# Reading a nanobody interface, change by change

The starting design is a nanobody modelled against the bacterial Redox-active disulfide protein 2, which it meets with both its CDR loops and its framework.

Target sequence: MEIRILGPGCPRCHEVEKRTINVLAQLSVAADVQKISDIKKIMEYSIIGTPGLVINGNVKCSGRIPSLEEIKRWIQEAVA

Starting nanobody: EVQLVESGGGLVQAGGSLRLFCAASGFGFSKYWWAWLRQAPGKRREWVALIDSKGTAYYADSVKDRFTISRDNAKNTVSLQMNSLKPEDTAIYFCARFSLDYGGLWGQGTQVTVSS

Folding the sequences together gives this model.
Amino acid sequence: MEIRILGPGCPRCHEVEKRTINVLAQLSVAADVQKISDIKKIMEYSIIGTPGLVINGNVKCSGRIPSLEEIKRWIQEAVA
Amino acid sequence: EVQLVESGGGLVQAGGSLRLFCAASGFGFSKYWWAWLRQAPGKRREWVALIDSKGTAYYADSVKDRFTISRDNAKNTVSLQMNSLKPEDTAIYFCARFSLDYGGLWGQGTQVTVSS
Repeated sequence: MEIRILGPGCPRCHEVEKRTINVLAQLSVAADVQKISDIKKIMEYSIIGTPGLVINGNVKCSGRIPSLEEIKRWIQEAVA
Repeated sequence: EVQLVESGGGLVQAGGSLRLFCAASGFGFSKYWWAWLRQAPGKRREWVALIDSKGTAYYADSVKDRFTISRDNAKNTVSLQMNSLKPEDTAIYFCARFSLDYGGLWGQGTQVTVSS
């Protein structure tokens, strides 16, 4: 499972990363989690806001901090 | 309420030029980042250009050196100068407010058609 956190390193982007790691630990799911902070690389996902959360190349949200419940659902969907 | 209205689209022959405009209503234009994206028939919407609040411009590789994004904070407008147009540039072009802290906004889009 590949997870990418899109953002220029702002506090909101760190919160998304923190929540994602917490959910991965709760579910005992292994994932390759990386932050992408280069603006051009972020725009290649064609989003119009940060933070962004991408799971296996699919943009799950952008321009907001997702809830723990949303992240849990998306990770469970990705392992199913 | 915030609204984005694109204009300047039309039919142009390959090698030609068009300039798109985006009029933004609402508050705080100068603090936001602004983008142009496009969607060709049957394809995903793709980014074209981004301009940050300091005026730094970024471009998709497919349009680099042919397109220029600009902003005018006094008039609350974003522009896209498109030169050396190719048939593959045919798409609906959308102006968007890029947000670091809020949700983004989309315009209705303007059609650009490049004939060979």

All structures and outcomes here are computed rather than measured. Numbering runs sequentially along each chain, without an antibody scheme.

The binder's W33, W47, L50 and Y58 rest on a target helix bearing I39, K40, M43 and E44. Its L37, A96, F98 and W106 gather around I48 in the following target loop, while CDR3 makes backbone hydrogen bonds to the target's I48 and T50. Every change below is made in the binder.

## 1. G103→D

Q: Does G103→D in CDR3 make this a better or a worse predicted binder?

A: Neither; it stays comparable. Glycine only grazes the target's G63, whereas aspartate forms a backbone-to-backbone hydrogen bond with it. The binder's L50 and F98 also reach target I39, but F98 leaves target G49. The exchange brings no clear gain, so G103 stays.

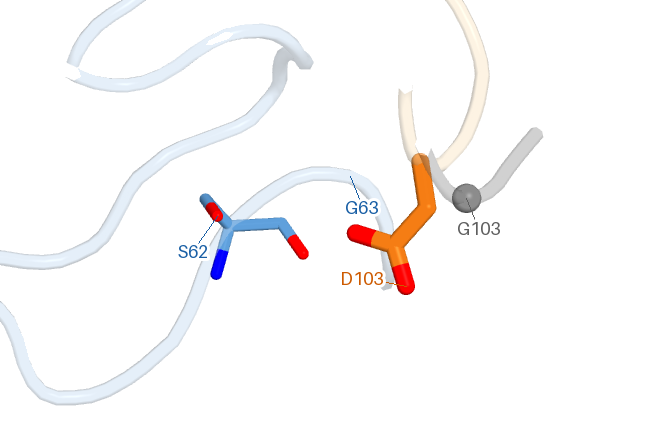
G103→D beside target S62 and G63, with the old side chain gray, the new one orange and target residues blue. Only one of the repeated predictions is pictured each time, with dashes for its possible hydrogen bonds; the discussion ignores those that don't recur across predictions.

## 2. R97→K

Q: Is R97→K in CDR3 an upgrade in predicted binding?

A: No, it's a sideways move. Both side chains are long and positive, and both merely brush the target's I48, so the interface probably has little to notice. R97 stays.

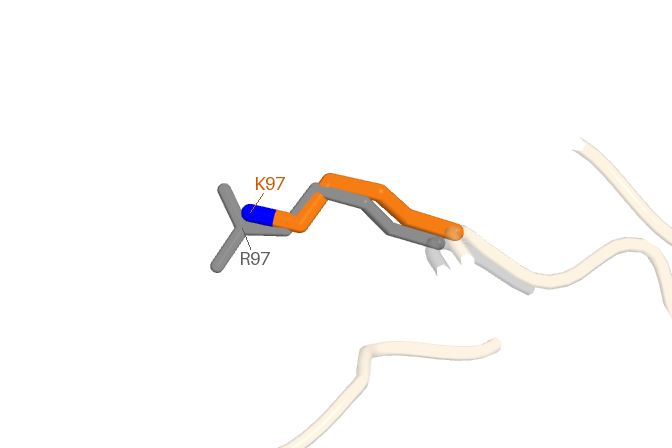
R97→K, with no target residue near enough to draw.

## 3. Y102→L

Q: Is Y102→L in CDR3 predicted to improve on the best design so far?

A: No, it is roughly equal. Leucine, like tyrosine, makes only glancing contact with the target's G63, suggesting that the aromatic ring contributes little here. The change is set aside.

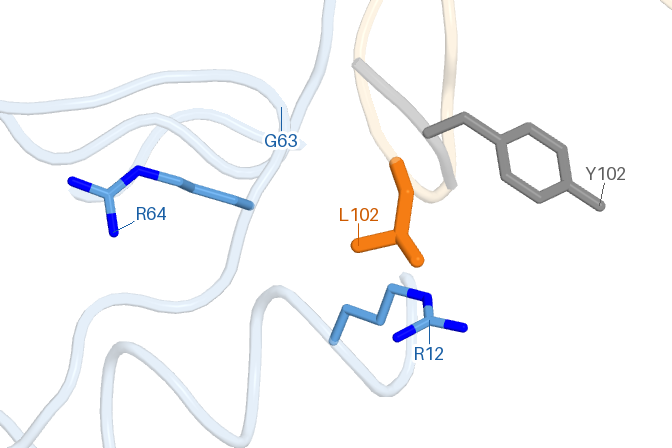
Y102→L near target R12, G63 and R64.

## 4. L100→Q

Q: Would L100→Q in CDR3 give a better or a worse binder, as modelled?

A: A comparable one. Leucine skims the target's P8, R12, T50 and P51. Polar glutamine hydrogen-bonds to target R12, but through its backbone, which makes no use of the new amide. The starting design stands.

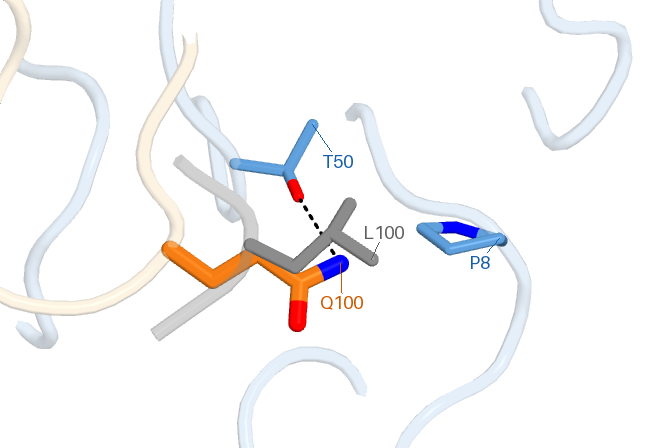
L100→Q beside target P8 and T50.

## 5. F98→Q

Q: Does F98→Q in CDR3 count as an upgrade for expected binding?

A: No, it's a downgrade. Phenylalanine lies against the target's M43, I47, I48, G49 and T50; with glutamine, no reliable bound arrangement emerges. A flexible polar chain is probably a poor substitute for a ring on this largely greasy patch. F98 stays.

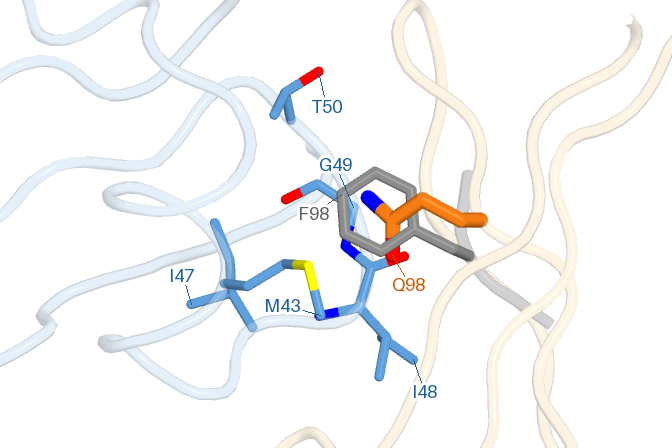
F98→Q with target M43, I47, I48, G49 and T50.

## 6. F98→D

Q: Is the F98→D variant a predicted improvement?

A: No, a step backward. The ring's seat between target M43 and the I47–T50 loop again gives way to an uncertain placement. Aspartate is short and charged, and burying it would be costly. Both substitutions point to a need for nonpolar bulk, and F98 is retained.

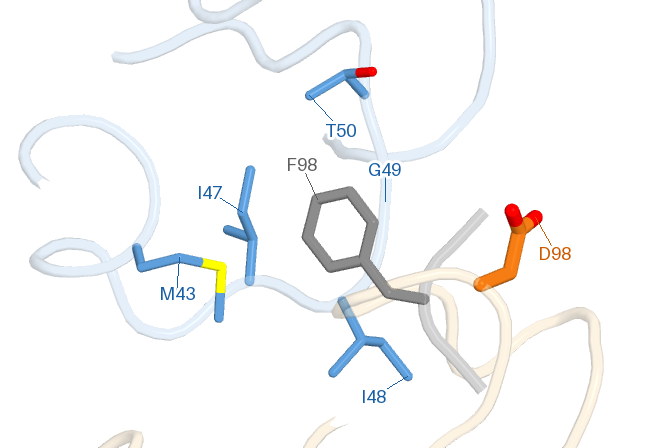
F98→D laid onto the earlier design's pose, with target M43 and I47 through T50.

## 7. A96→V

Q: For predicted binding, is A96→V at the base of CDR3 better or worse?

A: Neither. Alanine and valine both press against the target's I48. There seems to be room for two more methyl groups, but no reward for them. A96 stays.

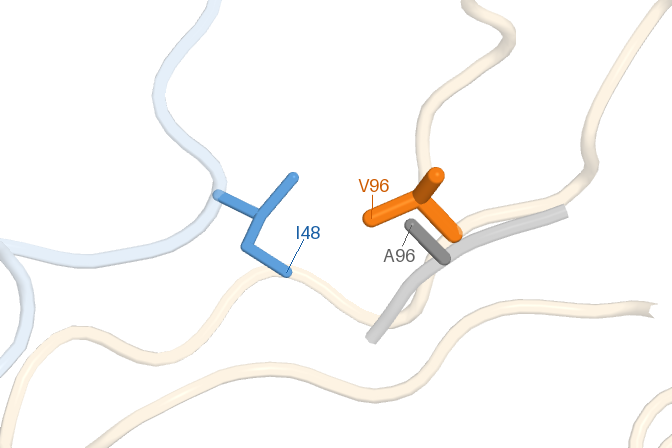
A96→V next to target I48.

## 8. D101→S

Q: Is D101→S in CDR3 a modelled upgrade?

A: No, it moves sideways. The hydrogen bond to the target's R12 comes from the backbone and survives with serine, which may be why the charge is not missed. The starting design remains the reference.

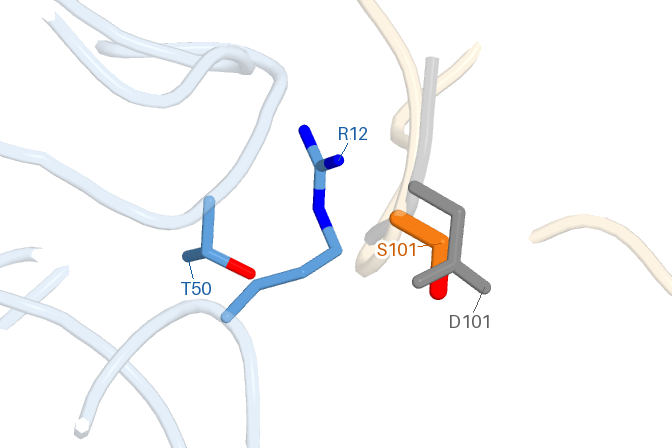
D101→S near target R12 and T50.

## 9. W33→D/G103→P

Q: Is W33→D/G103→P, pairing CDR1 and CDR3 changes, expected to be an improvement?

A: No, about equal. Tryptophan's contact with target I39 disappears with aspartate, while proline settles against target G63, which glycine hardly reaches. The binder's L50 and F98 pick up I39, and F98 trades target G49 for I42. Gains may offset losses, but the two changes cannot be judged separately. Neither is kept.

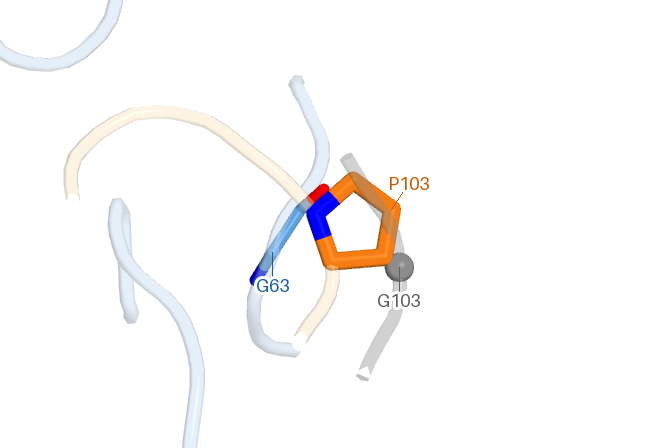
G103→P beside target G63.

## 10. Y59→Q/A96→F

Q: Does Y59→Q/A96→F make a better or a worse predicted binder?

A: A far worse one. Beforehand, Y59 in CDR2 brushes target K40 and A96 sits against target I48; afterward, the binder has no dependable placement. A large ring may overcrowd the space around I48, although the loss of Y59 could also be responsible. Both changes are dropped.

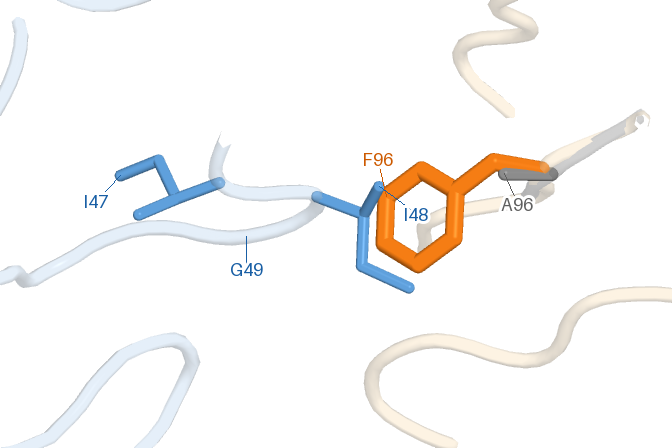
A96→F laid onto the earlier design's pose, with target I47, I48 and G49.

## 11. L100→W/G103→P

Q: Is L100→W/G103→P, both in CDR3, an upgrade for predicted binding?

A: Yes, it's an upgrade. Where leucine only skims the surface, tryptophan lies against the target's G7, P8, I39, I42 and T50, and proline again firms up contact with target G63. The binder's W47 swaps its hydrogen bond to target E44 for one to the M43 backbone and packs against S46. Binder L50 gains target I39, while F98 loses G49 and T50.

The broad indole plausibly fills a nonpolar hollow that leucine and glutamine do not, and proline may stiffen the loop. Neither change is tested alone, so the credit is shared. This becomes the best design so far.

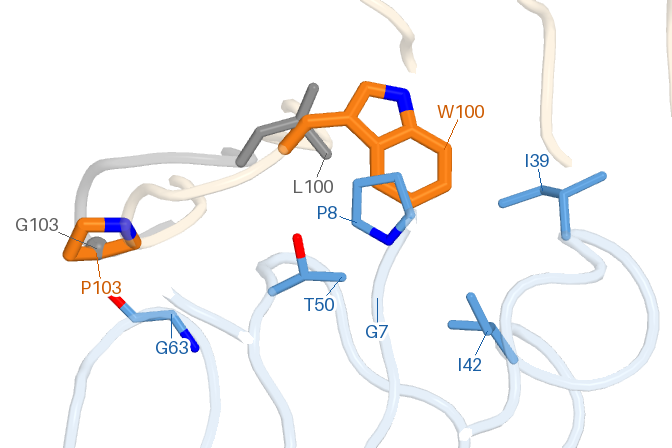
L100→W/G103→P with target G7, P8, I39, I42, T50 and G63.

## 12. G104→E

Q: Is G104→E in CDR3 predicted to improve on the best design so far?

A: No, it's a step back. Glycine just reaches target I48 and G49, whereas glutamate leans on I48. Meanwhile the binder's W47 loses its bond to target M43 and its packing on S46, and D101 loses its backbone bond to target R12. A charged chain beside an isoleucine may push the binder out of position. G104 stays.

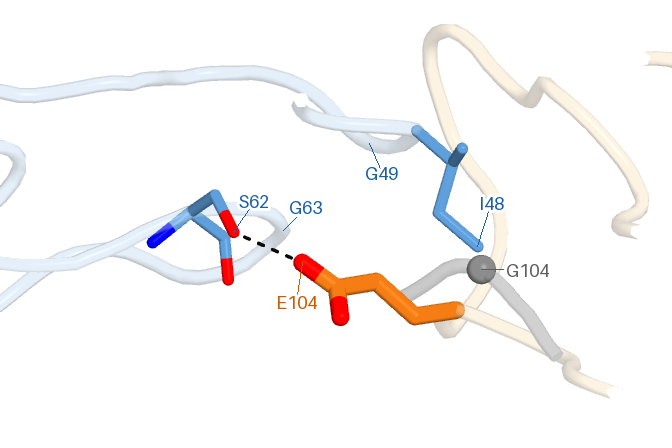
G104→E near target I48, G49, S62 and G63.

## 13. D101→S

Q: With W100 and P103 in place, is D101→S better or worse for modelled binding?

A: It stays comparable. Aspartate now touches target C10 and hydrogen-bonds to R12 and T50, while serine keeps only faint contacts. The binder's W47 also loses its bond to target M43, but W100 gains a backbone bond to target T50, perhaps compensating. D101 is retained.

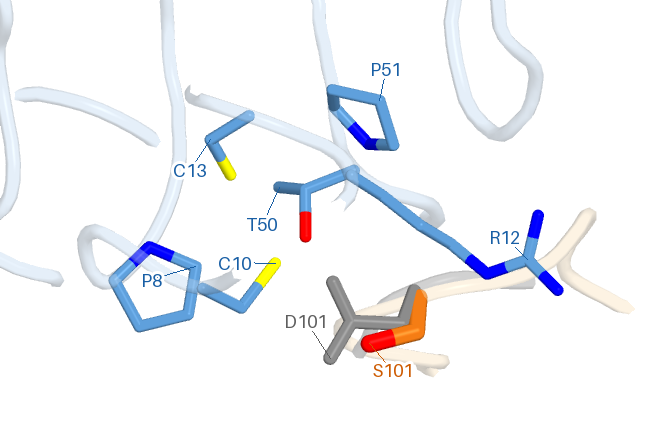
D101→S among target P8, C10, R12, C13, T50 and P51.

## 14. F98→Y

Q: Would F98→Y be an upgrade in expected binding?

A: No, a downgrade. Both rings contact the target's I39, M43 and I48, but the surroundings shift. The binder's R45 gains a backbone bond to target S46, while W47 loses its M43 bond and S46 packing, and W100 leaves target G7. Even one added hydroxyl seems unwelcome in this nonpolar site, consistent with the glutamine and aspartate results. F98 stays.

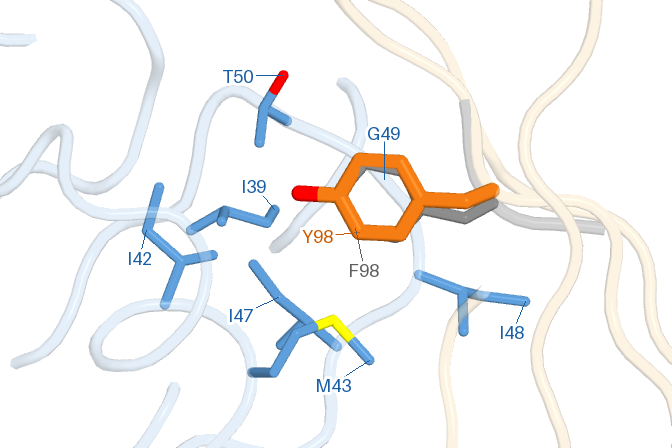
F98→Y with target I39, I42, M43 and I47 through T50.

## 15. Y58→L

Q: Is the Y58→L variant, in CDR2, a predicted improvement?

A: Yes, an improvement. Tyrosine and leucine both rest on the target's I39, so the contacts do not explain the gain. A smaller aliphatic side chain may simply fit the isoleucine more comfortably. L58 is carried forward.

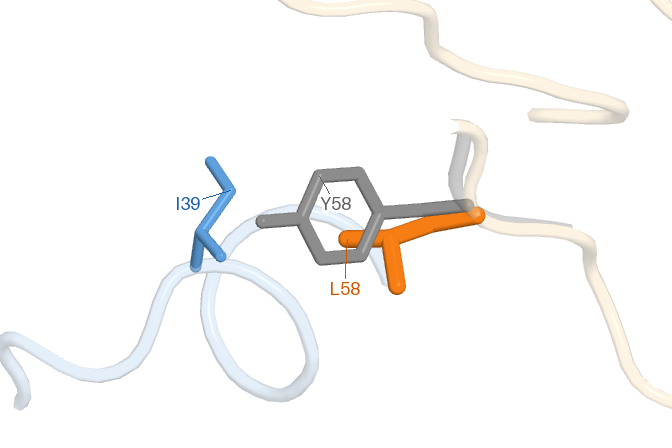
Y58→L against target I39.

## 16. K54→R

Q: Does K54→R in CDR2 leave the predicted binder better or worse?

A: Neither. The charge is conserved, and neither side chain holds a lasting contact with the target. The best design so far keeps K54.

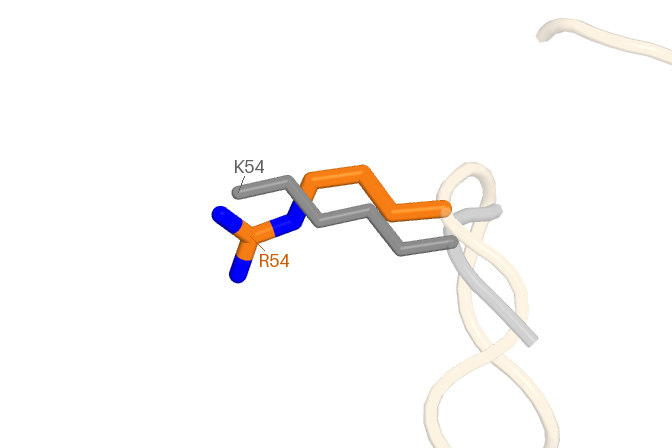
K54→R, with no target residue within drawing range.

## 17. Y102→G

Q: Is Y102→G in CDR3 an upgrade for computed binding?

A: Yes, it is. Position 102 by now makes a backbone-to-backbone hydrogen bond with target T50, and glycine preserves it. The binder's D101 gives up target C10 and T50 and forms a salt bridge with R12, while W100 gains a backbone bond to T50. Glycine may let the loop bend in a way that tyrosine resists; the earlier leucine, tried in a different background, offers no such freedom. G102 is kept.

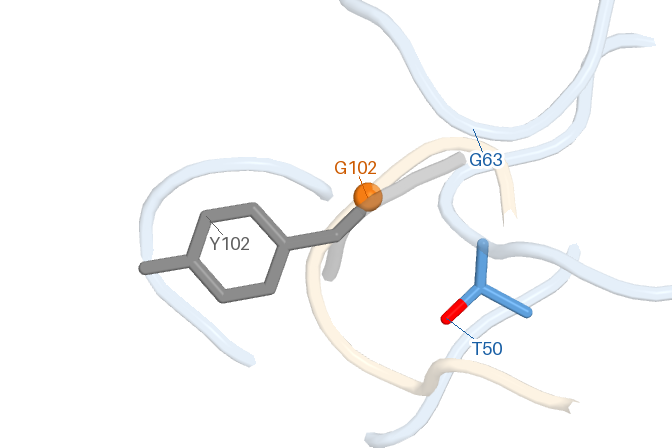
Y102→G near target T50 and G63.

## What the predictions favor

The best design overall carries Y58→L/L100→W/Y102→G/G103→P. Its predicted binding is far better than the starting design's, though the modelled interface is only moderately certain.

Final nanobody: EVQLVESGGGLVQAGGSLRLFCAASGFGFSKYWWAWLRQAPGKRREWVALIDSKGTALYADSVKDRFTISRDNAKNTVSLQMNSLKPEDTAIYFCARFSWDGPGLWGQGTQVTVSS

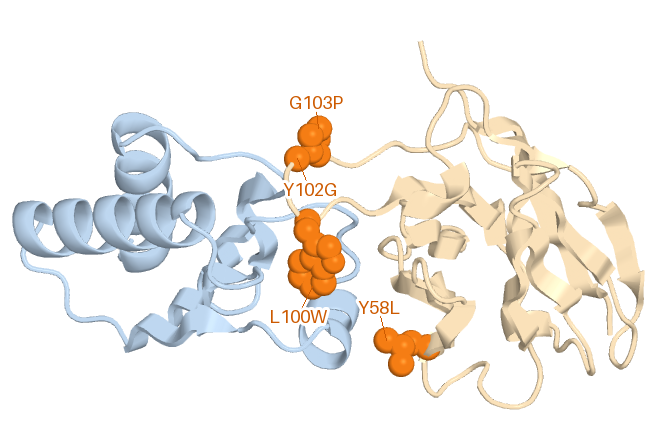
The whole final complex, with the target pale blue, the binder pale orange and side chains that differ from the start as orange spheres.

The predictions favor nonpolar cover for the target's I39, I42, M43 and I48. On the binder, that means phenylalanine at 98, leucine at 58, and tryptophan at 100 together with proline at 103. The binder's W33, L37, W47, L50 and W106 complete the packing, with alanine or valine acceptable at 96.

The polar contacts come largely from the backbone: binder S99, W100 and G102 bond to target T50, and S99 also to I48. Glycine at 102 is favored and comes with a salt bridge from binder D101 to target R12, although serine is tolerated at 101 in earlier backgrounds. Conservative swaps at binder positions 54 and 97 make little difference.

The modelled results argue against polar groups at binder position 98, even tyrosine's hydroxyl, and against glutamate in place of G104. A bulky ring at 96 is also suspect, though it is tested only alongside Y59→Q.